The target is a Fis family regulatory protein from Dethiosulfatibacter aminovorans, possibly a single domain of it.

Target sequence: MKASWKLLSDMEDIIINRIMPLREAREMLERELITRAMEEAGSTYKAARLLKVSQATVARKSKKYQDDILTS

Starting binder sequence: SEEDARRVGKAYDAVRFILAAGGTEEIKARVARIDDPERGLRAFVDWAVREKAKPKLVRFLEREMRSMSPEVLRELARRFLATIRRLAQ

A model of the two together, with the target as the first chain:
């Protein structure tokens, strides 16, 4: 099975069905990757290692996406 | 419908963040053994309320679940159970 890093490097695992604003596309991808990493890892530290970003970044973005759920 | 799909998606996102909370491994394992998706989801939500895990998300999820039709709730519960079984041993 392809590793997460290999999936991103091959680009064949990301499918773009339409042209959309770049900011929206970045947010869509980021939210899904952070959500999946948290589901699999169970901690921001482990998720940060999977995503190759700082733990502080994962914690901040995860909180943002949780808050977004609450505001509709 | 599109509205129902959107509601299930947001409620399911809340479930995902509650599931990712620390200290949830035992309840995930216990719920994974429940065959009825709706009973499993209810048991998980009741646990989250009692333990005060992610209380804002749990309150949002409870509100959404109360307003869902049986068909929509069943879909949310199916997604929940599938996720639990994928994440549990």
């Amino acid at each position: 099975m392809k590793a997460s890093w290999k999936l991103l490097s091959d680009m064949e695992d990301i499918i773009i069905n339409r042209i959309m604003p770049l900011r929206e596309a970045r947010e869509m991808l980021e939210r899904e990757l952070i959500t999946r990493a948290m589901e699999e890892a169970g901690s921001t530290y482990k998720a940060a290692r999977l995503l190759k970003v700082s733990q502080a970044t994962v914690a901040r973005k995860s909180k943002k996406y949780q808050d977004d759920i609450l505001t509709s | 419908s599109e509205e129902d799909a959107r509601r299930v998606g947001k409620a399911y996102d809340a479930v995902r963040f509650i599931l990712a909370a620390g200290g949830t491994e035992e309840i995930k394992a216990r719920v994974a053994r429940i065959d009825d998706p709706e009973r499993g989801l209810r048991a998980f939500v009741d646990w989250a309320v009692r333990e005060k895990a992610k209380p804002k998300l749990v309150r949002f999820l409870e509100r959404e679940m109360r307003s869902m039709s049986p068909e929509v709730l069943r879909e949310l519960a199916r997604r929940f159970l599938a996720t639990i079984r994928r994440l549990a041993q």

Every structure and every effect on binding described here is predicted by computer rather than measured.

## Isoleucine at position 87

The first variant has isoleucine in place of Leu87, which lies in the binder's fifth helix and rests against target Glu39. The modelled interaction keeps the strength of the starting design, which remains the baseline for comparison. Isoleucine meets the same glutamate, suggesting that either branching pattern suits this contact.

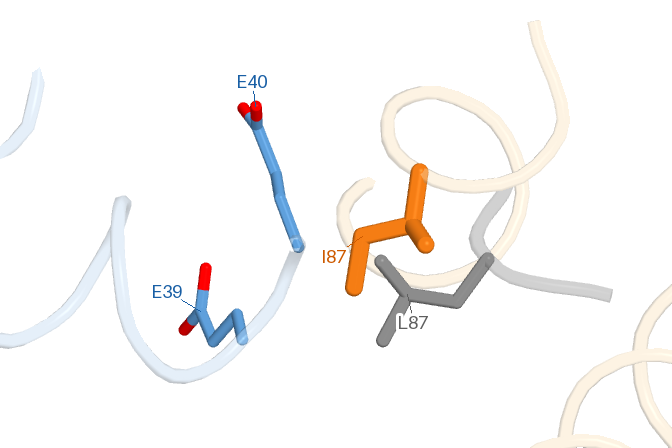
Isoleucine (orange) in place of binder Leu87 (gray), with target Glu39 and Glu40 (blue). In every panel, a dashed line is a polar contact in that particular model; the text counts only contacts that most of the models share.

## Tryptophan at position 16

Tryptophan goes in place of Arg16 in the binder's first helix. The arginine forms salt bridges with target Glu32 and Glu39, lies against Thr35 and sits near the like-charged Arg36. Predicted binding worsens. The variant cannot be placed reliably on the target, plausibly because a neutral ring cannot replace the charge pairing.

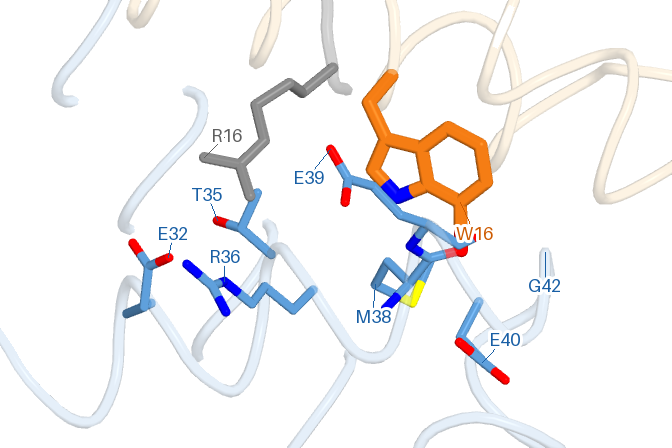
Tryptophan in place of binder Arg16, with target Glu32, Thr35, Arg36 and Glu39.

## Tyrosine at position 17

Tyrosine stands in place of Phe17, a first-helix residue that touches target Ser62, Tyr65, Gln66 and Ile69. With this change, the binder is expected to track the baseline closely. The new ring trades Ser62 for target Thr35, while binder Ala20 gains contact with target Glu39 and binder Lys10 stops packing against target Ile69. The site appears to accept the hydroxyl without benefiting from it.

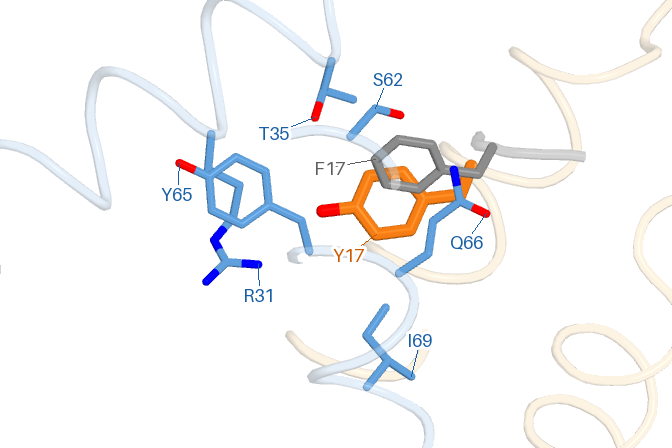
Tyrosine in place of binder Phe17, with target Thr35, Ser62, Tyr65, Gln66 and Ile69.

## Glutamine at position 54

This variant has glutamine in place of Lys54, a binder loop residue hydrogen-bonded to target Gln66. The computed change in binding is negligible. Glutamine only grazes Gln66, so the original hydrogen bond probably contributes little.

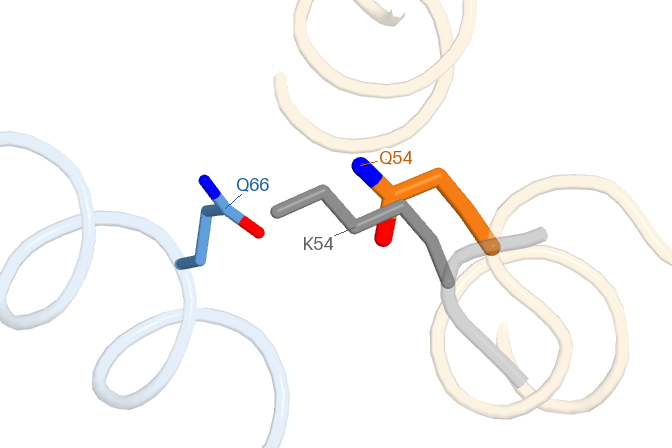
Glutamine in place of binder Lys54, with target Gln66.

## Phenylalanine at 16, glycine at 20

The first helix receives phenylalanine in place of Arg16, the partner of target Glu32 and Glu39, and glycine in place of Ala20, which touches target Met38. The pair is predicted to be strongly unfavorable for binding. No dependable arrangement of the complex emerges. Loss of the salt bridges is a likely cause, although this variant cannot separate the two changes.

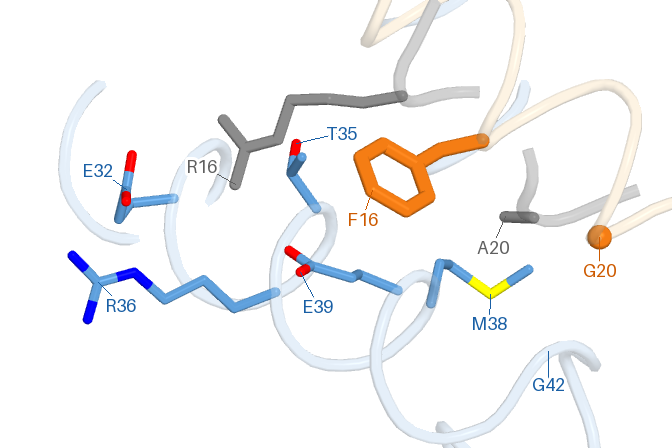
Phenylalanine and glycine in place of binder Arg16 and Ala20, with target Glu32, Met38 and Glu39.

## Tryptophan at position 13

Tryptophan goes in place of Asp13, a first-helix residue that touches target Ile69. With this change made, predicted recognition of the target improves, and the variant becomes the baseline. Trp13 keeps Ile69 and extends to target Arg31, Glu32 and Thr35, while binder Phe17 also reaches Arg31. The broad indole probably covers nonpolar parts of these side chains that aspartate cannot reach. Removing a negative charge near Glu32 may help too.

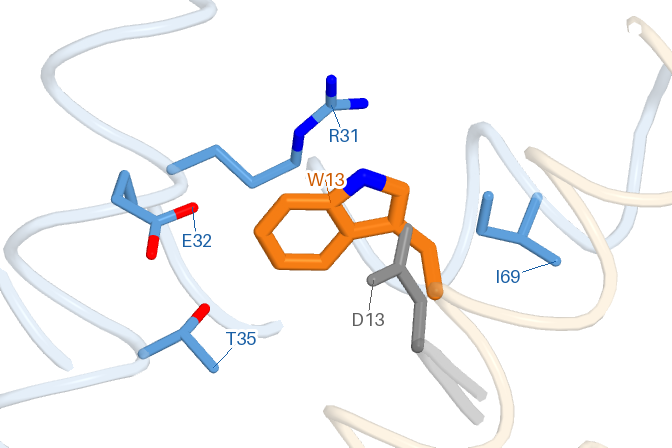
Tryptophan in place of binder Asp13, with target Arg31, Glu32, Thr35 and Ile69.

## Tyrosine at position 83

The fifth helix takes tyrosine in place of Thr83, which has no consistent contact with the target. The modelled interaction stays about as strong as the baseline's. Tyr83 lies against target Glu39 and hydrogen-bonds to it, but binder Arg86 loses its salt bridge to that glutamate, so gain and loss may cancel. Binder Lys10 also exchanges a hydrogen bond to target Ser72 for one to the backbone of Thr71.

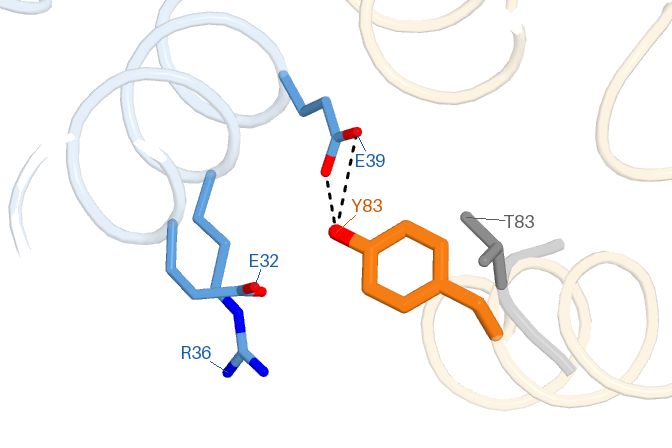
Tyrosine in place of binder Thr83, with target Glu32, Arg36 and Glu39.

## Isoleucine at 10, tryptophan at 20

This variant puts isoleucine in place of Lys10 and tryptophan in place of Ala20, both in the first helix. The lysine hydrogen-bonds to target Ser72, and the alanine touches target Met38. Predicted binding worsens sharply. The binder's position becomes uncertain, leaving no contacts to interpret. Crowding by tryptophan, loss of the lysine's hydrogen bonds, or both could be responsible.

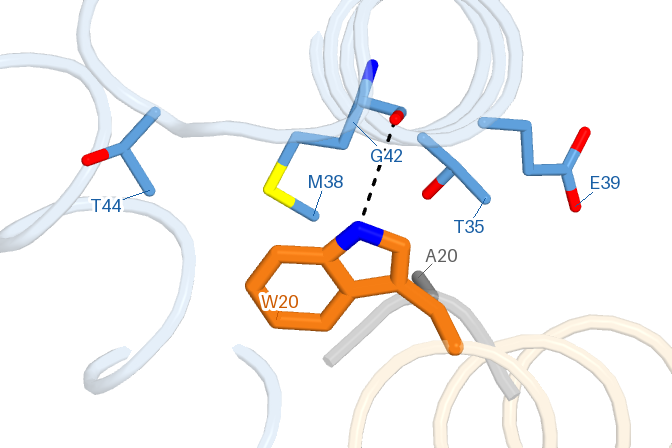
Tryptophan in place of binder Ala20, with target Thr35, Met38, Glu39 and Gly42.

## Leucine at position 60

Leucine stands in place of Phe60, which reaches from the binder's fourth helix to target Ile69 and Leu70. With leucine included, the binder is predicted to outbind the baseline, and the change is carried forward alongside Trp13. Its partners stay the same, so the contacts alone do not explain the gain. A smaller aliphatic side chain may simply fit this hydrophobic patch better.

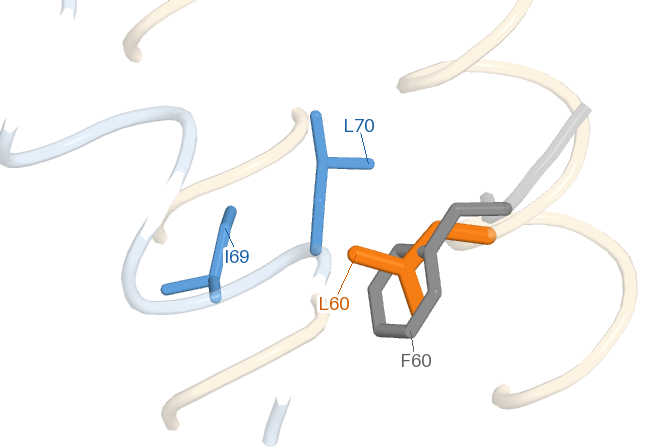
Leucine in place of binder Phe60, with target Ile69 and Leu70.

## Asparagine at 14, serine at 20

The first helix receives asparagine in place of Ala14 and serine in place of Ala20. In the baseline, Ala14 only brushes target Ile69, and Ala20 lightly touches target Thr35, Met38 and Glu39. The computed result is a large decrease in binding. Asn14 presses against Ile69 and Ser20 against Met38, while Lys28 in the binder's second helix gains a hydrogen bond to the Glu39 backbone. Setting polar groups against hydrophobic side chains may be costly, though neither change is isolated.

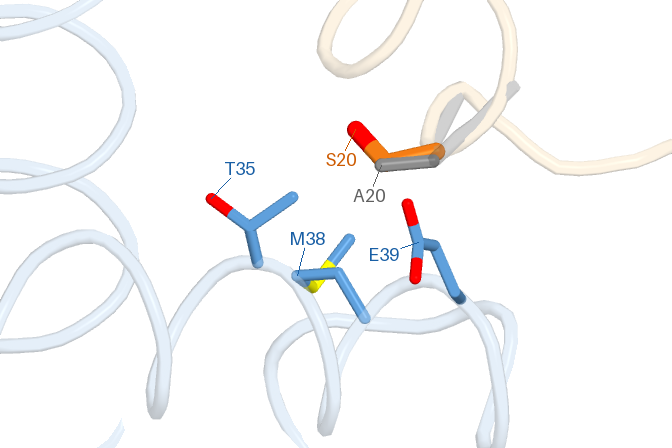
Serine in place of binder Ala20, with target Thr35, Met38 and Glu39.

## Tyrosine at position 60

Tyrosine goes in place of binder Leu60, which contacts target Ile69 and Leu70. The change is unfavorable for predicted binding. Tyrosine touches the same residues, but like phenylalanine it fares worse than leucine, suggesting that an aromatic ring suits this patch less well.

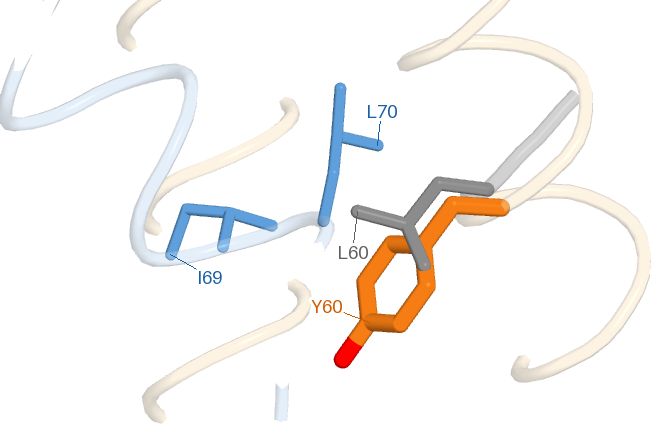
Tyrosine in place of binder Leu60, with target Ile69 and Leu70.

## Isoleucine at position 14

This variant has isoleucine in place of binder Ala14, which just reaches target Ile69. When the change is made, modelled recognition of the target deteriorates. Ile14 now packs against Ile69, but Leu57 and Leu60 of the binder's fourth helix lose their contact with it. The added bulk seems to displace more useful packing, despite new contacts from binder Ala20 to target Met38 and from binder Lys28 to target Glu39.

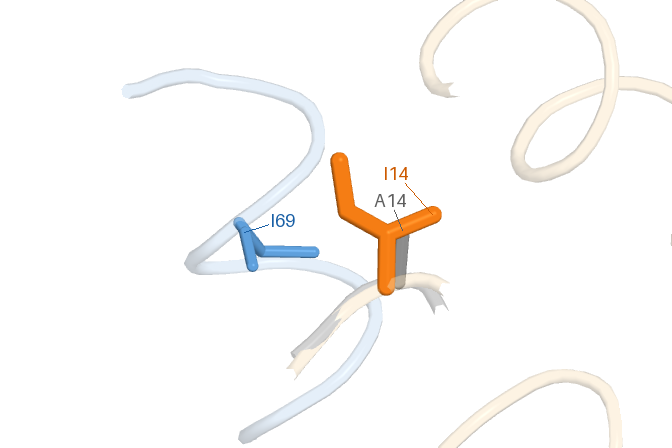
Isoleucine in place of binder Ala14, with target Ile69.

## Glycine at 20, arginine at 56

Glycine goes in place of binder Ala20, which skims target Thr35, Met38 and Glu39, and arginine in place of Lys56, a fourth-helix residue resting on target Leu70. The predicted interaction gains strength over the baseline, and both changes are carried forward.

Arg56 stays on Leu70, and Gly20 lightly touches target Met38, Glu39 and Gly42. Binder Arg16 now packs against Glu39, binder Lys28 hydrogen-bonds to its backbone, and binder Phe17 trades target Arg31 for Thr35. Binder Trp13 loses target Glu32. Removing the alanine methyl may let the first helix settle closer, but the gain could come from either change.

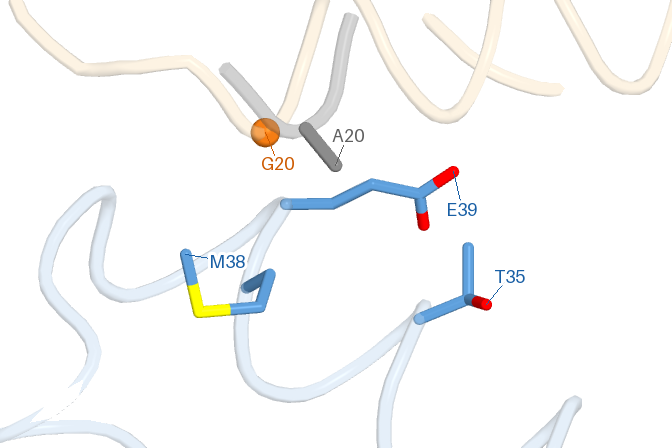
Glycine in place of binder Ala20, with target Thr35, Met38 and Glu39.

## Methionine at position 17

Methionine stands in place of binder Phe17, which now touches target Thr35, Tyr65, Gln66 and Ile69. Computed binding worsens greatly. Methionine loses Thr35 while keeping the other partners, and binder Leu57 loses Ile69, although binder Lys10 gains a hydrogen bond to target Ser72. A flexible chain probably fills this space less well than a flat, rigid ring.

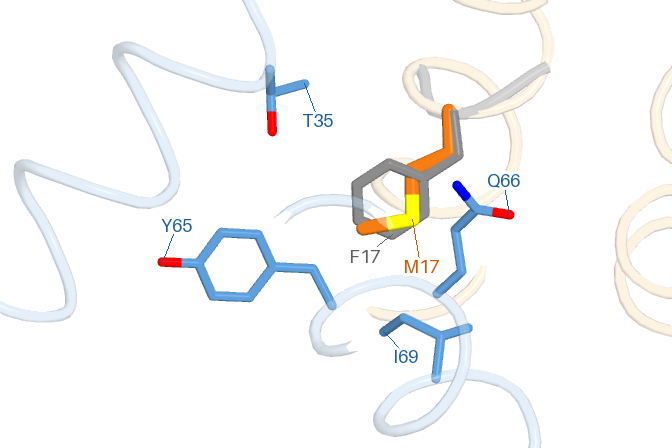
Methionine in place of binder Phe17, with target Thr35, Tyr65, Gln66 and Ile69.

## Tyrosine at position 17 revisited

Tyrosine again goes in place of binder Phe17, this time in the current baseline, where the ring meets target Thr35, Tyr65, Gln66 and Ile69. With tyrosine present, the binder is expected to perform much like the baseline. Tyr17 keeps all these partners, while binder Trp13 loses Ile69 and binder Lys10 gains a hydrogen bond to target Ser72. The ring, with or without a hydroxyl, appears to be what matters.

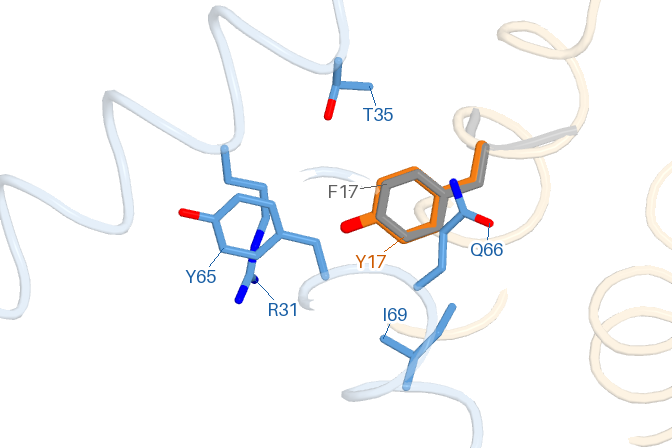
Tyrosine in place of binder Phe17, with target Arg31, Thr35, Tyr65, Gln66 and Ile69.

## Histidine at 60, glutamate at 82

This variant has histidine in place of binder Leu60, which touches target Ile69 and Leu70, and glutamate in place of Ala82, a fifth-helix residue with no lasting target contact. The predicted effect is a decrease in binding. His60 keeps only Leu70, and Glu82 finds no regular partner. A polar ring on the hydrophobic patch is the likelier cause, though the added charge cannot be excluded.

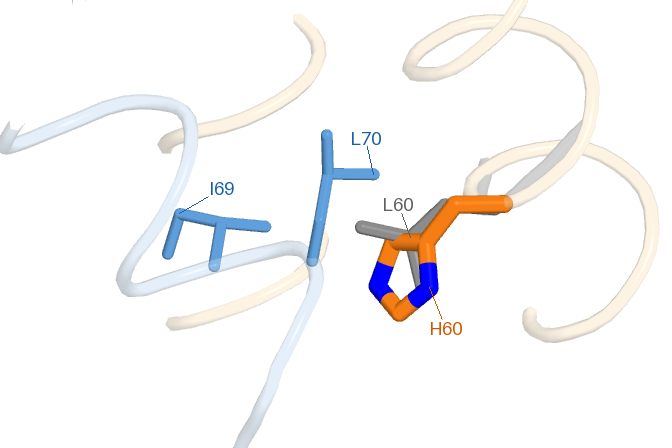
Histidine in place of binder Leu60, with target Ile69 and Leu70.

## Phenylalanine at position 16

The sole change is phenylalanine in place of binder Arg16, which bridges target Glu32 and Glu39 and rests on Thr35. It is predicted to be highly unfavorable for binding. As with tryptophan here, no trustworthy bound structure results, supporting the inference that the glutamates need a positively charged partner.

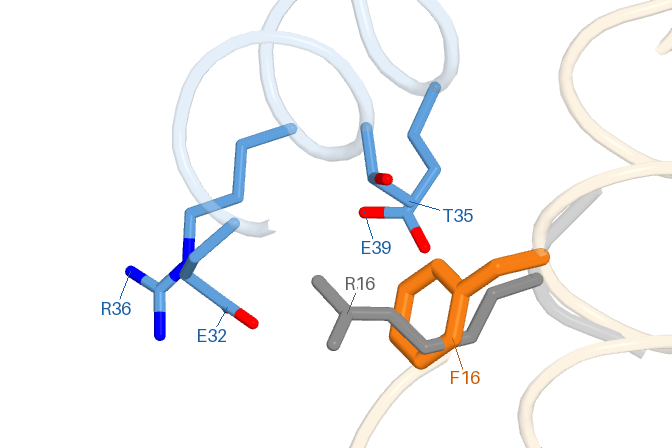
Phenylalanine in place of binder Arg16, overlaid on the earlier design's pose, with target Glu32, Thr35, Arg36 and Glu39.

## The resulting binder

The best design carries Trp13, Gly20, Arg56 and Leu60. It is predicted to bind far better than the starting design, and its interface is modelled with confidence.

Final sequence: SEEDARRVGKAYWAVRFILGAGGTEEIKARVARIDDPERGLRAFVDWAVREKAKPRLVRLLEREMRSMSPEVLRELARRFLATIRRLAQ

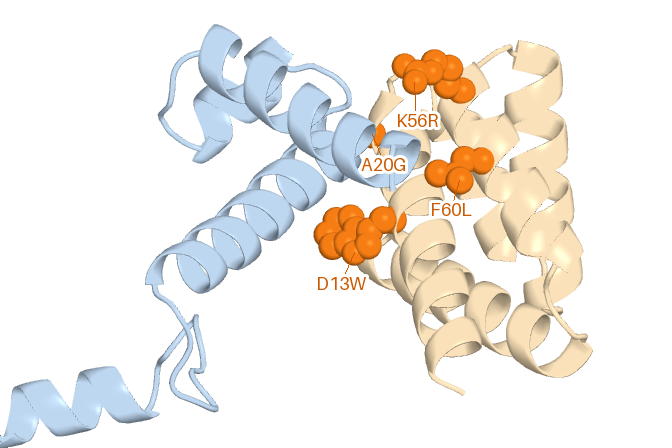
The final complex, with the target pale blue, the binder pale orange and the side chains that differ from the start as orange spheres.

## What the target asks of a binder

The predictions favor a first helix that combines charge pairing with aromatic packing. Arginine at 16 engages target Glu32 and Glu39, tryptophan at 13 spans target Arg31, Thr35 and Ile69, and phenylalanine or tyrosine at 17 sits among target Thr35, Tyr65, Gln66 and Ile69. From the fourth helix, binder Leu57 and Leu60 cover target Ile69 and Leu70, with leucine the best residue tried at 60. Glycine at 20 and arginine at 56 are favored as a pair, while binder positions 54, 83 and 87 tolerate the changes tried without gaining from them.

The predictions argue against aromatic residues at binder positions 16 and 60, methionine at 17 and extra bulk at 14. Residues larger than alanine at 20 also look best avoided, although that evidence comes only from paired changes.